# Side-chain replacements in a minibinder against a CRISPR-associated protein

## The starting interface

The starting design was a 76-residue minibinder that rested its third and fourth helices against a CRISPR-associated protein from the TACK group of archaea. Binding was never measured, and all structures and effects described here were computed predictions.

Target sequence, possibly a single domain of the protein: MGYNMSEVWICFLGVTPQAIYNTIWAAVSKNMCKPVKFHFIASKEAIKHRSTIEKKVKAICQEFLNITPEIKFHIVDEQDLEEIFKAPREIARQEKEKGNNAVIDVTPGRKYMSIASLLAALDCNAEKILYLHLKDPSYQGKDYPLIPYPLQELRDLKNEFRR

Starting binder sequence: DAMKKAIELLDKFIETGDDDYFLEALKILYKNGVITKEELDEVKANVDDIKSKEELRRYMKNLRVFIKFEFDDDDD

The predicted pose of the binder on its target:
């Protein structure tokens, strides 16, 4: 009934699954977005966390949004820079053509993956460009609610660019 | 069932505002090895900083997701 304005989450997978689902957890639990579909772009190494990420993302969406999200994984060669830069851009373009709003998360992955994500977000005029800043790296690998509030800050970088 | 009891206690804490239910839920998590002592203290500190009931409900939902994942291989 209102399917032409759905939020769609796009991000790379890094090797630490908490970096991926903690950002989703923070954004959803704070009412910043209500994503119904997730595109995860993964190397062969990162895809090993597929099951953990699916279970956690489903639990978050079910608890906070009362939905079962659609989740897609896209396998890429992390050493193929052309593929890395094209993948988020093509996914975002396709979702934009469907009338969906892209939420791009630049938190996970290597630096060039974050750069590729940011370029894709600017190219498609993403609705949000999210970054979860963890101020104390000793909390890497901890689930979102176990990290002290002052040590983690969810930012929408699109607001920062306009300032 | 430790998971169900912990969640029930969190729900009672939201309903009544009585911190004893919250502390008992945390004790169950600690006793079962789900959280460390440091994590218990940090969760208490996060809850102490929450001023609104709506924020508290959201944080308790965060804890429910965590608890279900940590105990869960057969939750309906």

Binder helix 3 lay along the target segment from Tyr139 to Tyr149. Its Glu39 formed a salt bridge with target Lys142, its Glu42 hydrogen-bonded to target Tyr139, and its Asn46 hydrogen-bonded to the target backbone. On helix 4, binder Asn62, Val65 and Phe66 gathered around target Trp25, binder Arg64 paired with target Glu63, and binder Phe69 lay against target Lys55 and Lys56.

Each mutant was made from, and compared with, the best design up to that point, called the baseline. Replacements were carried forward only where stated.

## Helix 3 and the scaffold behind it

The predicted affinity of the V43Y mutant, set against the baseline, came out far behind. Binder Val43, on helix 3, had only grazed target Pro145 and Leu146, and with tyrosine the binder could not be placed reliably. A large ring probably lacked room there.

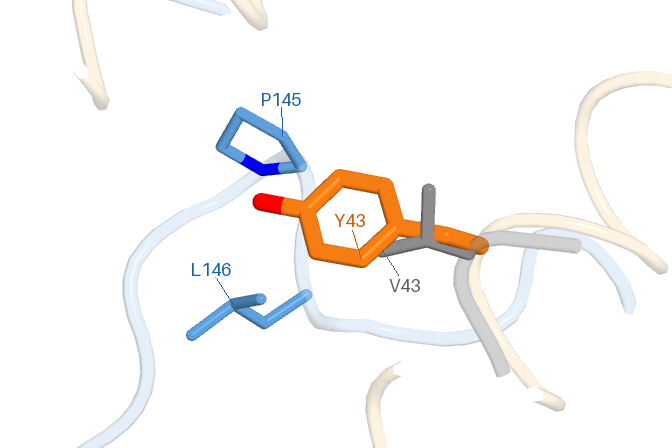
V43Y beside target Pro145 and Leu146, with the old side chain in gray, the new one in orange and target residues in blue. Here and below, any dashes link polar atoms that lie close in one sampled model; the text goes by what most predictions agree on, which may be fewer bonds.

In the I14V mutant, modelled binding was about as strong as in the baseline. This helix 1 position made no persistent target contact with either side chain, and a new contact between binder Asn46 and target Pro148 brought no evident benefit.

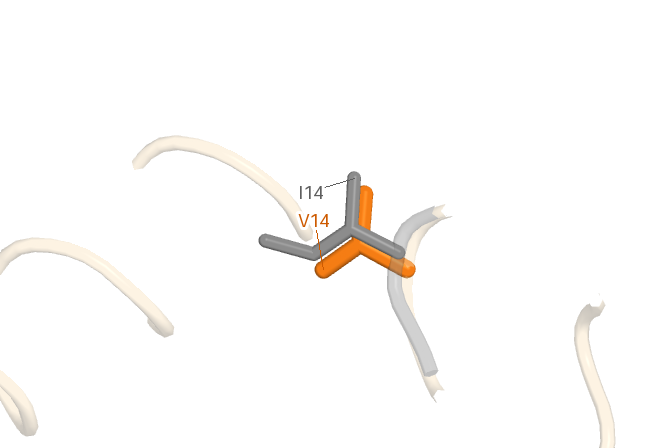
I14V, with no target residue near enough to be drawn.

## The binding face of helix 4

Predicted affinity was compromised by F69Y. Tyrosine lay against target Lys55 and Lys56 just as phenylalanine had, so the contacts did not explain the cost of the added hydroxyl.

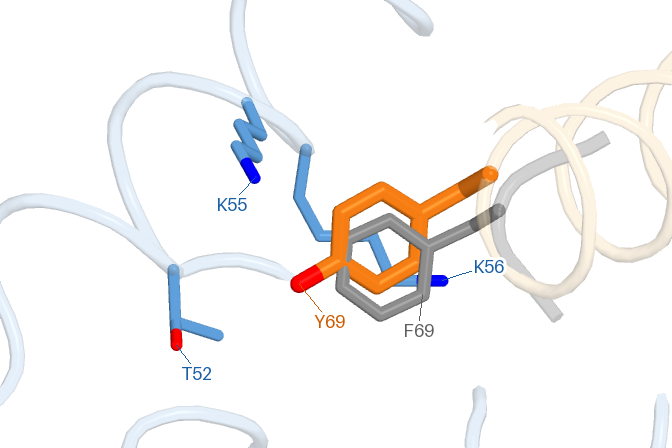
F69Y with target Thr52, Lys55 and Lys56.

The computed affinity of the F66M mutant fell behind that of the baseline. Binder Phe66 had spanned target Trp25, Asp143 and Leu146, whereas methionine kept only Leu146. Binder Asn62 settled against target Trp25, and binder Glu70 no longer sat near target Asp143. A flexible chain apparently filled this site less well than a broad, rigid ring.

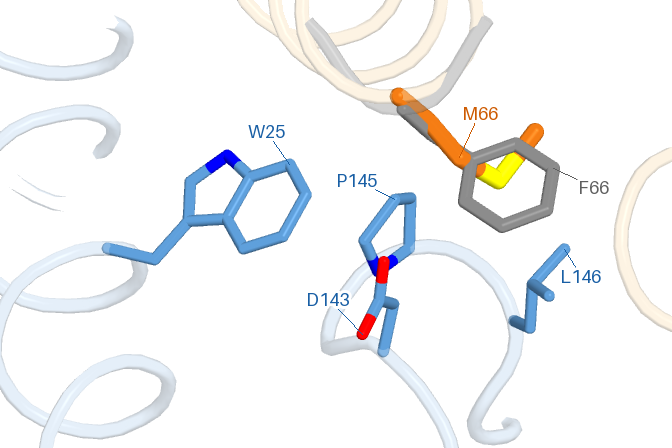
F66M with target Trp25, Asp143, Pro145 and Leu146.

In the Y59V mutant, the predicted association was about as strong as in the baseline. Valine retained contact with target Tyr149 but lost the tyrosine's packing and backbone hydrogen bond at target Pro145. Helix 3 may have compensated: binder Val43 took over from binder Glu39 against target Leu146, and binder Asn46 reached target Pro148.

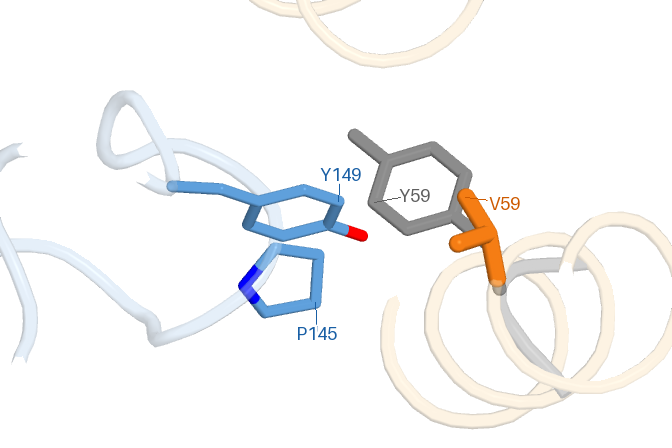
Y59V with target Pro145 and Tyr149.

For L63I, modelled affinity was compromised. Binder Leu63 had only brushed target Pro145; isoleucine pressed against it, and binder Asn62 added packing on target Trp25. These gains did not account for the loss, although a β-branched residue generally suits a helix less well than leucine.

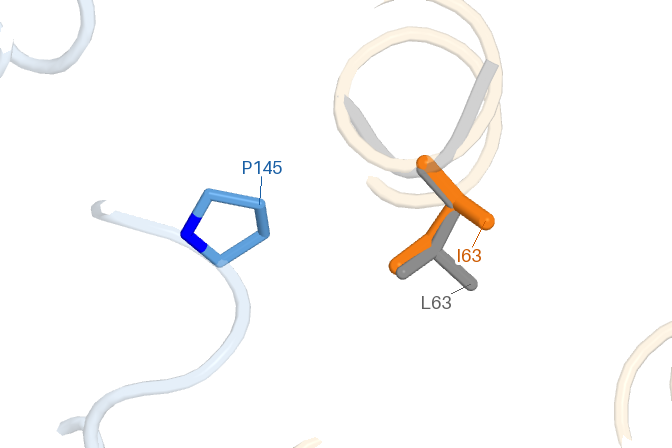
L63I beside target Pro145.

## The target segment from Tyr139 to Tyr149

Set against the baseline, the I50F mutant came out behind in predicted affinity. Both side chains at this binder loop position leaned on target Tyr149, and binder Asn62 again gained packing on target Trp25. The larger ring found no new partner, but the cause of the decline was unclear.

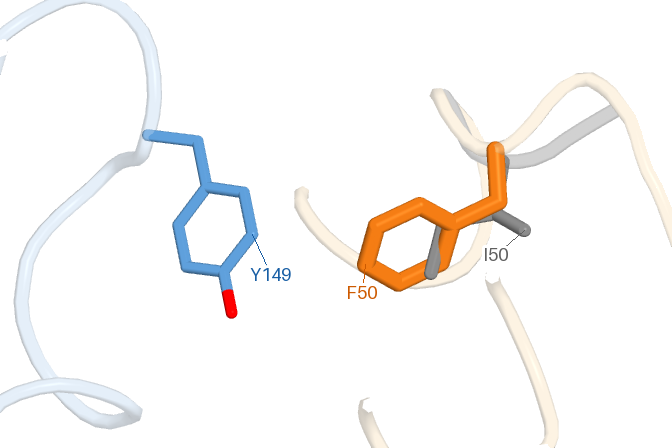
I50F beside target Tyr149.

In the E39W mutant, computed binding was weaker than in the baseline. Tryptophan gave up the salt bridge to target Lys142, hydrogen-bonded to the backbone of target Pro145 and covered target Leu146 and Pro148. The binder shifted, gaining helix 4 contacts that included a salt bridge from its Glu70 to target Lys56. However, binder Glu42 left target Tyr139, and binder Asn46 lost its hydrogen bond to target Ile147. The polar anchors lost along helix 3 probably outweighed the gains.

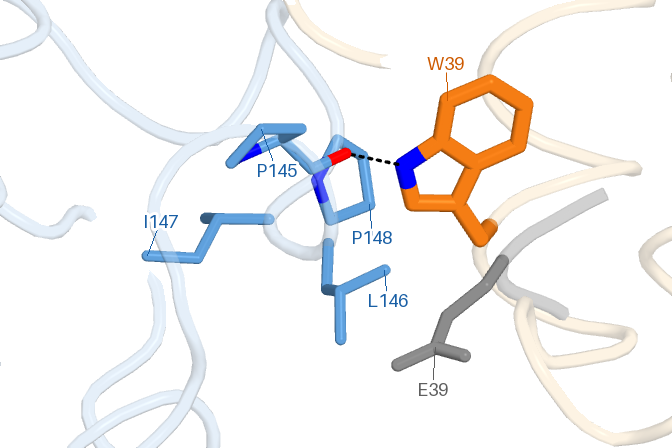
E39W with target Pro145 to Pro148, the old binder overlaid on the new pose.

## The target helix bearing Lys56 and Glu63

Predicted affinity was improved by F69Q, and this mutant became the baseline. Glutamine stayed against target Lys56 and exchanged the ring's contact with target Lys55 for one with target Ala59. Since tyrosine had fared worse than phenylalanine, the benefit plausibly came from a slimmer, flexible polar side chain and not from polarity alone.

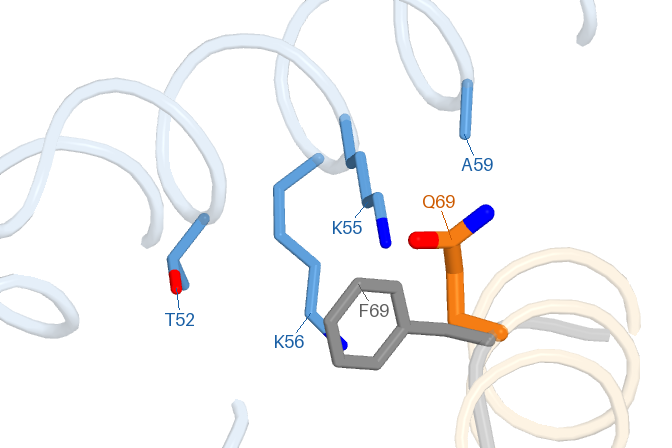
F69Q with target Thr52, Lys55, Lys56 and Ala59.

The modelled affinity of the V65I mutant trailed that of the new baseline. Binder Val65 had nestled among target Trp25, Ala59, Ile60 and Glu63; isoleucine lost Ala59 and reached target Phe64, as did binder Arg58. Binder Arg64, Phe66 and Gln69 lost their packing on target Glu63, Trp25 and Ala59, respectively. The extra carbon seemed to overfill a snug site and unseat its neighbours.

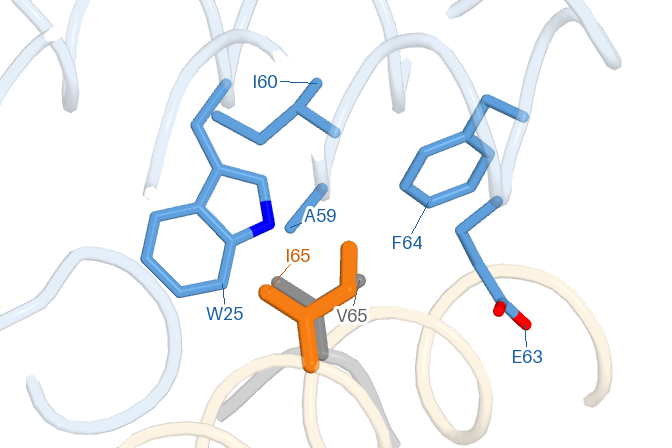
V65I with target Trp25, Ala59, Ile60, Glu63 and Phe64.

In the D73E mutant, binding was predicted to be about as strong as in the baseline. Binder Asp73, near the end of helix 4, had only skimmed target Lys55, and glutamate made no lasting contact. This edge appeared to contribute little.

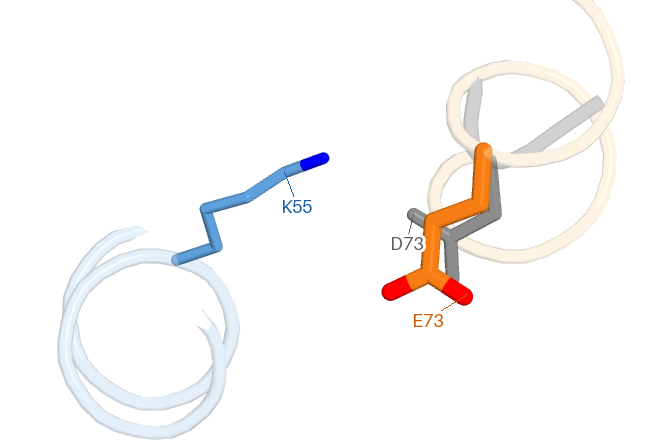
D73E near target Lys55.

## Charged positions on helices 3 and 4

Computed affinity was improved by E42D, which joined F69Q in the baseline. Aspartate kept the hydrogen bond to target Tyr139 and the contact with target Pro148, although it no longer packed against the tyrosine. The shorter side chain may have made the same bond while sacrificing less conformational freedom.

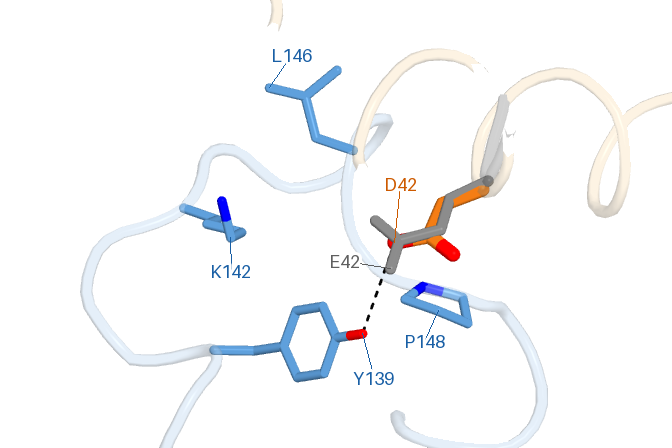
E42D with target Tyr139, Lys142, Leu146 and Pro148.

The predicted affinity of the mutant combining D42N, F66A, K68P and E70K came out far behind the baseline. Binder Asn42 bonded to the backbone of target Leu146 instead of to target Tyr139, and binder Ala66 touched only target Trp25. Binder Pro68 and Lys70 made no stable contact, and packing was rearranged elsewhere. Loss of the ring and a proline within helix 4 were both plausible causes, but their effects could not be separated.

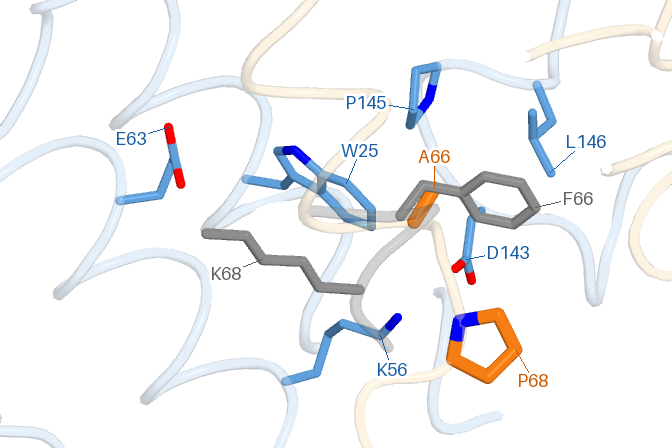
F66A and K68P with target Trp25, Lys56, Glu63, Asp143, Pro145 and Leu146.

In the E70I mutant, modelled binding was weaker than in the baseline. Binder Glu70 had sat near the like charge of target Asp143; isoleucine removed that apparent repulsion but found no partner. Binder Asn62 and Leu63 gained packing on target Trp25 and Pro145, respectively. The contacts left the result unexplained, though an exposed hydrophobic group may have been costly.

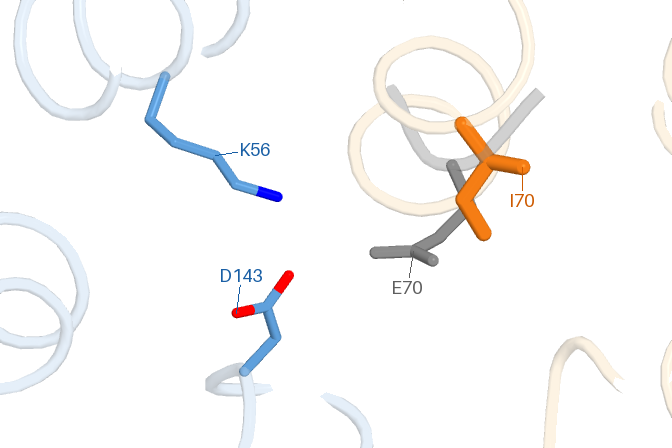
E70I with target Lys56 and Asp143.

Predicted affinity was essentially unaltered by R57K. The replacement preserved a positive charge at a helix 4 position where neither residue engaged the target consistently.

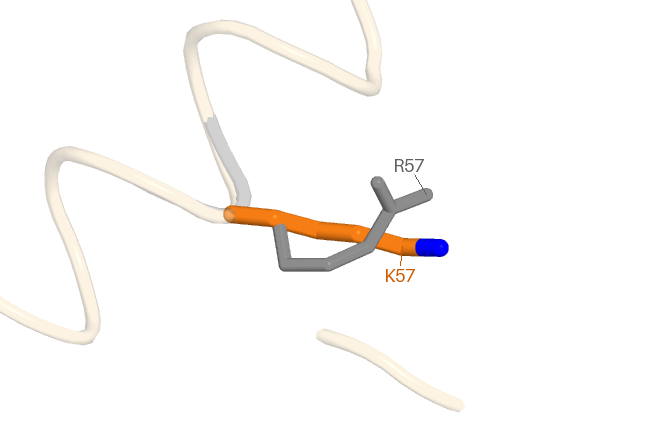
R57K, with no target residue close enough to be shown.

With E39D, N46K, Y59M and K68E together, computed affinity fell far behind the baseline. Binder Asp39 kept the salt bridge to target Lys142. Binder Lys46 retained backbone hydrogen bonds to target Pro145 and Ile147 but lost that to target Tyr149. Binder Met59 scarcely reached target Pro145 or Tyr149, binder Ile50 also left Tyr149, and binder Glu68 lost the lysine's faint contact with target Glu63. A looser hold around target Tyr149 may have contributed, although no single replacement could be blamed.

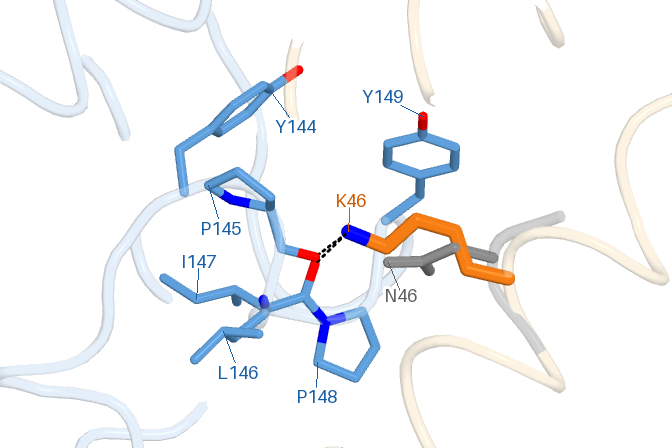
N46K with target Tyr144 to Tyr149.

## The surface around target Trp25

In the F66M mutant, now made alongside E42D and F69Q, predicted binding was again weaker than in the baseline. Methionine reached target Trp25 as well as Leu146 this time, but still missed target Asp143. New packing by binder Ile35 and Arg58 did not compensate. The repeated loss suggested that the shape of the phenyl ring mattered.

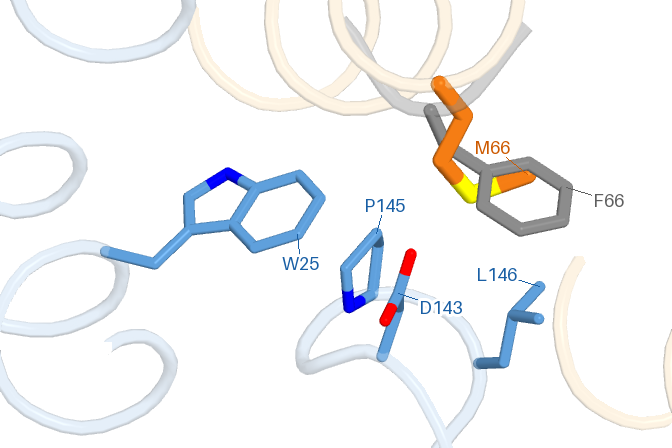
F66M among target Trp25, Asp143, Pro145 and Leu146.

Modelled affinity was severely compromised by N62Y. Binder Asn62 had hydrogen-bonded to target Trp25 while lying against target Phe64, Tyr144 and Pro145. Tyrosine kept that packing, extended it to target Trp25 and Ser29, and hydrogen-bonded to Ser29 instead. The lost bond to the tryptophan, or crowding at the centre of the interface, probably outweighed the added contact.

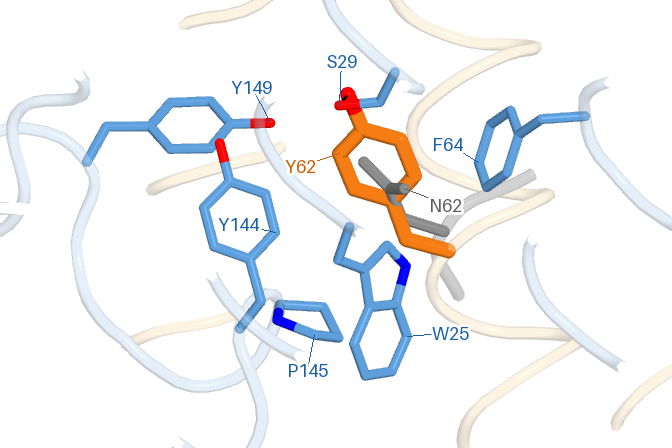
N62Y with target Trp25, Ser29, Phe64, Tyr144, Pro145 and Tyr149.

The predicted affinity of the mutant combining E39D, N46I, R58T and N62S came out ahead of the baseline, and all four replacements were kept. Binder Asp39 held the salt bridge to target Lys142 but left target Leu146. Binder Ile46 lay on target Pro148 and Tyr149 without the asparagine's backbone hydrogen bonds. Binder Thr58 rested against target Ser29, whose backbone the arginine had bonded.

Binder Ser62 preserved the hydrogen bond to target Trp25 and packed on it and on target Pro145, relinquishing target Phe64 and Tyr144. Elsewhere, binder Asp42 gained packing on target Tyr139, while binder Val43 left target Leu146 and binder Ile50 and Tyr59 left target Tyr149. Shorter side chains may have let the helices seat more comfortably, but the gain could be assigned only to the set.

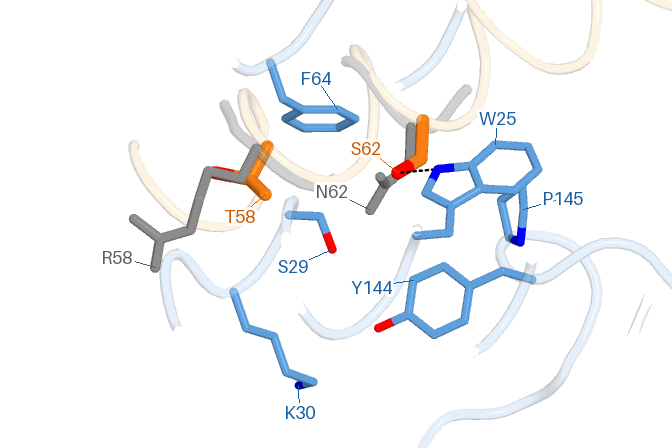
N62S and R58T with target Trp25, Ser29, Lys30, Phe64, Tyr144 and Pro145.

## The interface as a whole

The best design carried E39D, E42D, N46I, R58T, N62S and F69Q. It was predicted to bind far better than the starting design, and its interface was modelled with confidence.

Final binder sequence: DAMKKAIELLDKFIETGDDDYFLEALKILYKNGVITKEDLDDVKAIVDDIKSKEELRTYMKSLRVFIKQEFDDDDD

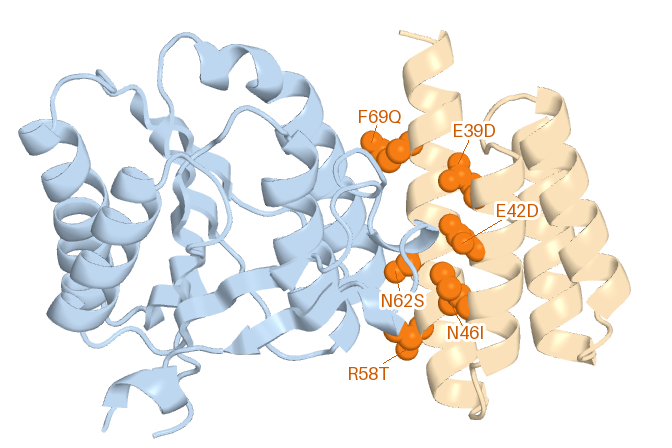
The final complex, with the target in pale blue, the binder in pale orange and side chains that differ from the start as orange spheres.

On binder helix 3, the predictions favored an acid at position 39 to pair with target Lys142 and aspartate at 42 to bond with target Tyr139. Position 46 packed on target Pro148 and Tyr149, and isoleucine served there, at least in combination with other replacements.

On binder helix 4, they favored a small polar residue at 62 that could hydrogen-bond to target Trp25, valine at 65 against target Trp25 and Ala59, phenylalanine at 66 against target Asp143 and Leu146, and glutamine over an aromatic ring at 69, beside target Lys56. The salt bridge from binder Arg64 to target Glu63 persisted but was never tested. Binder positions 14, 57, 59 and 73 tolerated the single replacements tried.

The predictions disfavored large aromatic residues at binder positions 39, 43, 50 and 62, isoleucine at 63, 65 and 70, and methionine at 66. Overall, they favored compact side chains that preserved the polar links to target Trp25, Tyr139 and Lys142 over bulkier ones that merely touched more of the surface.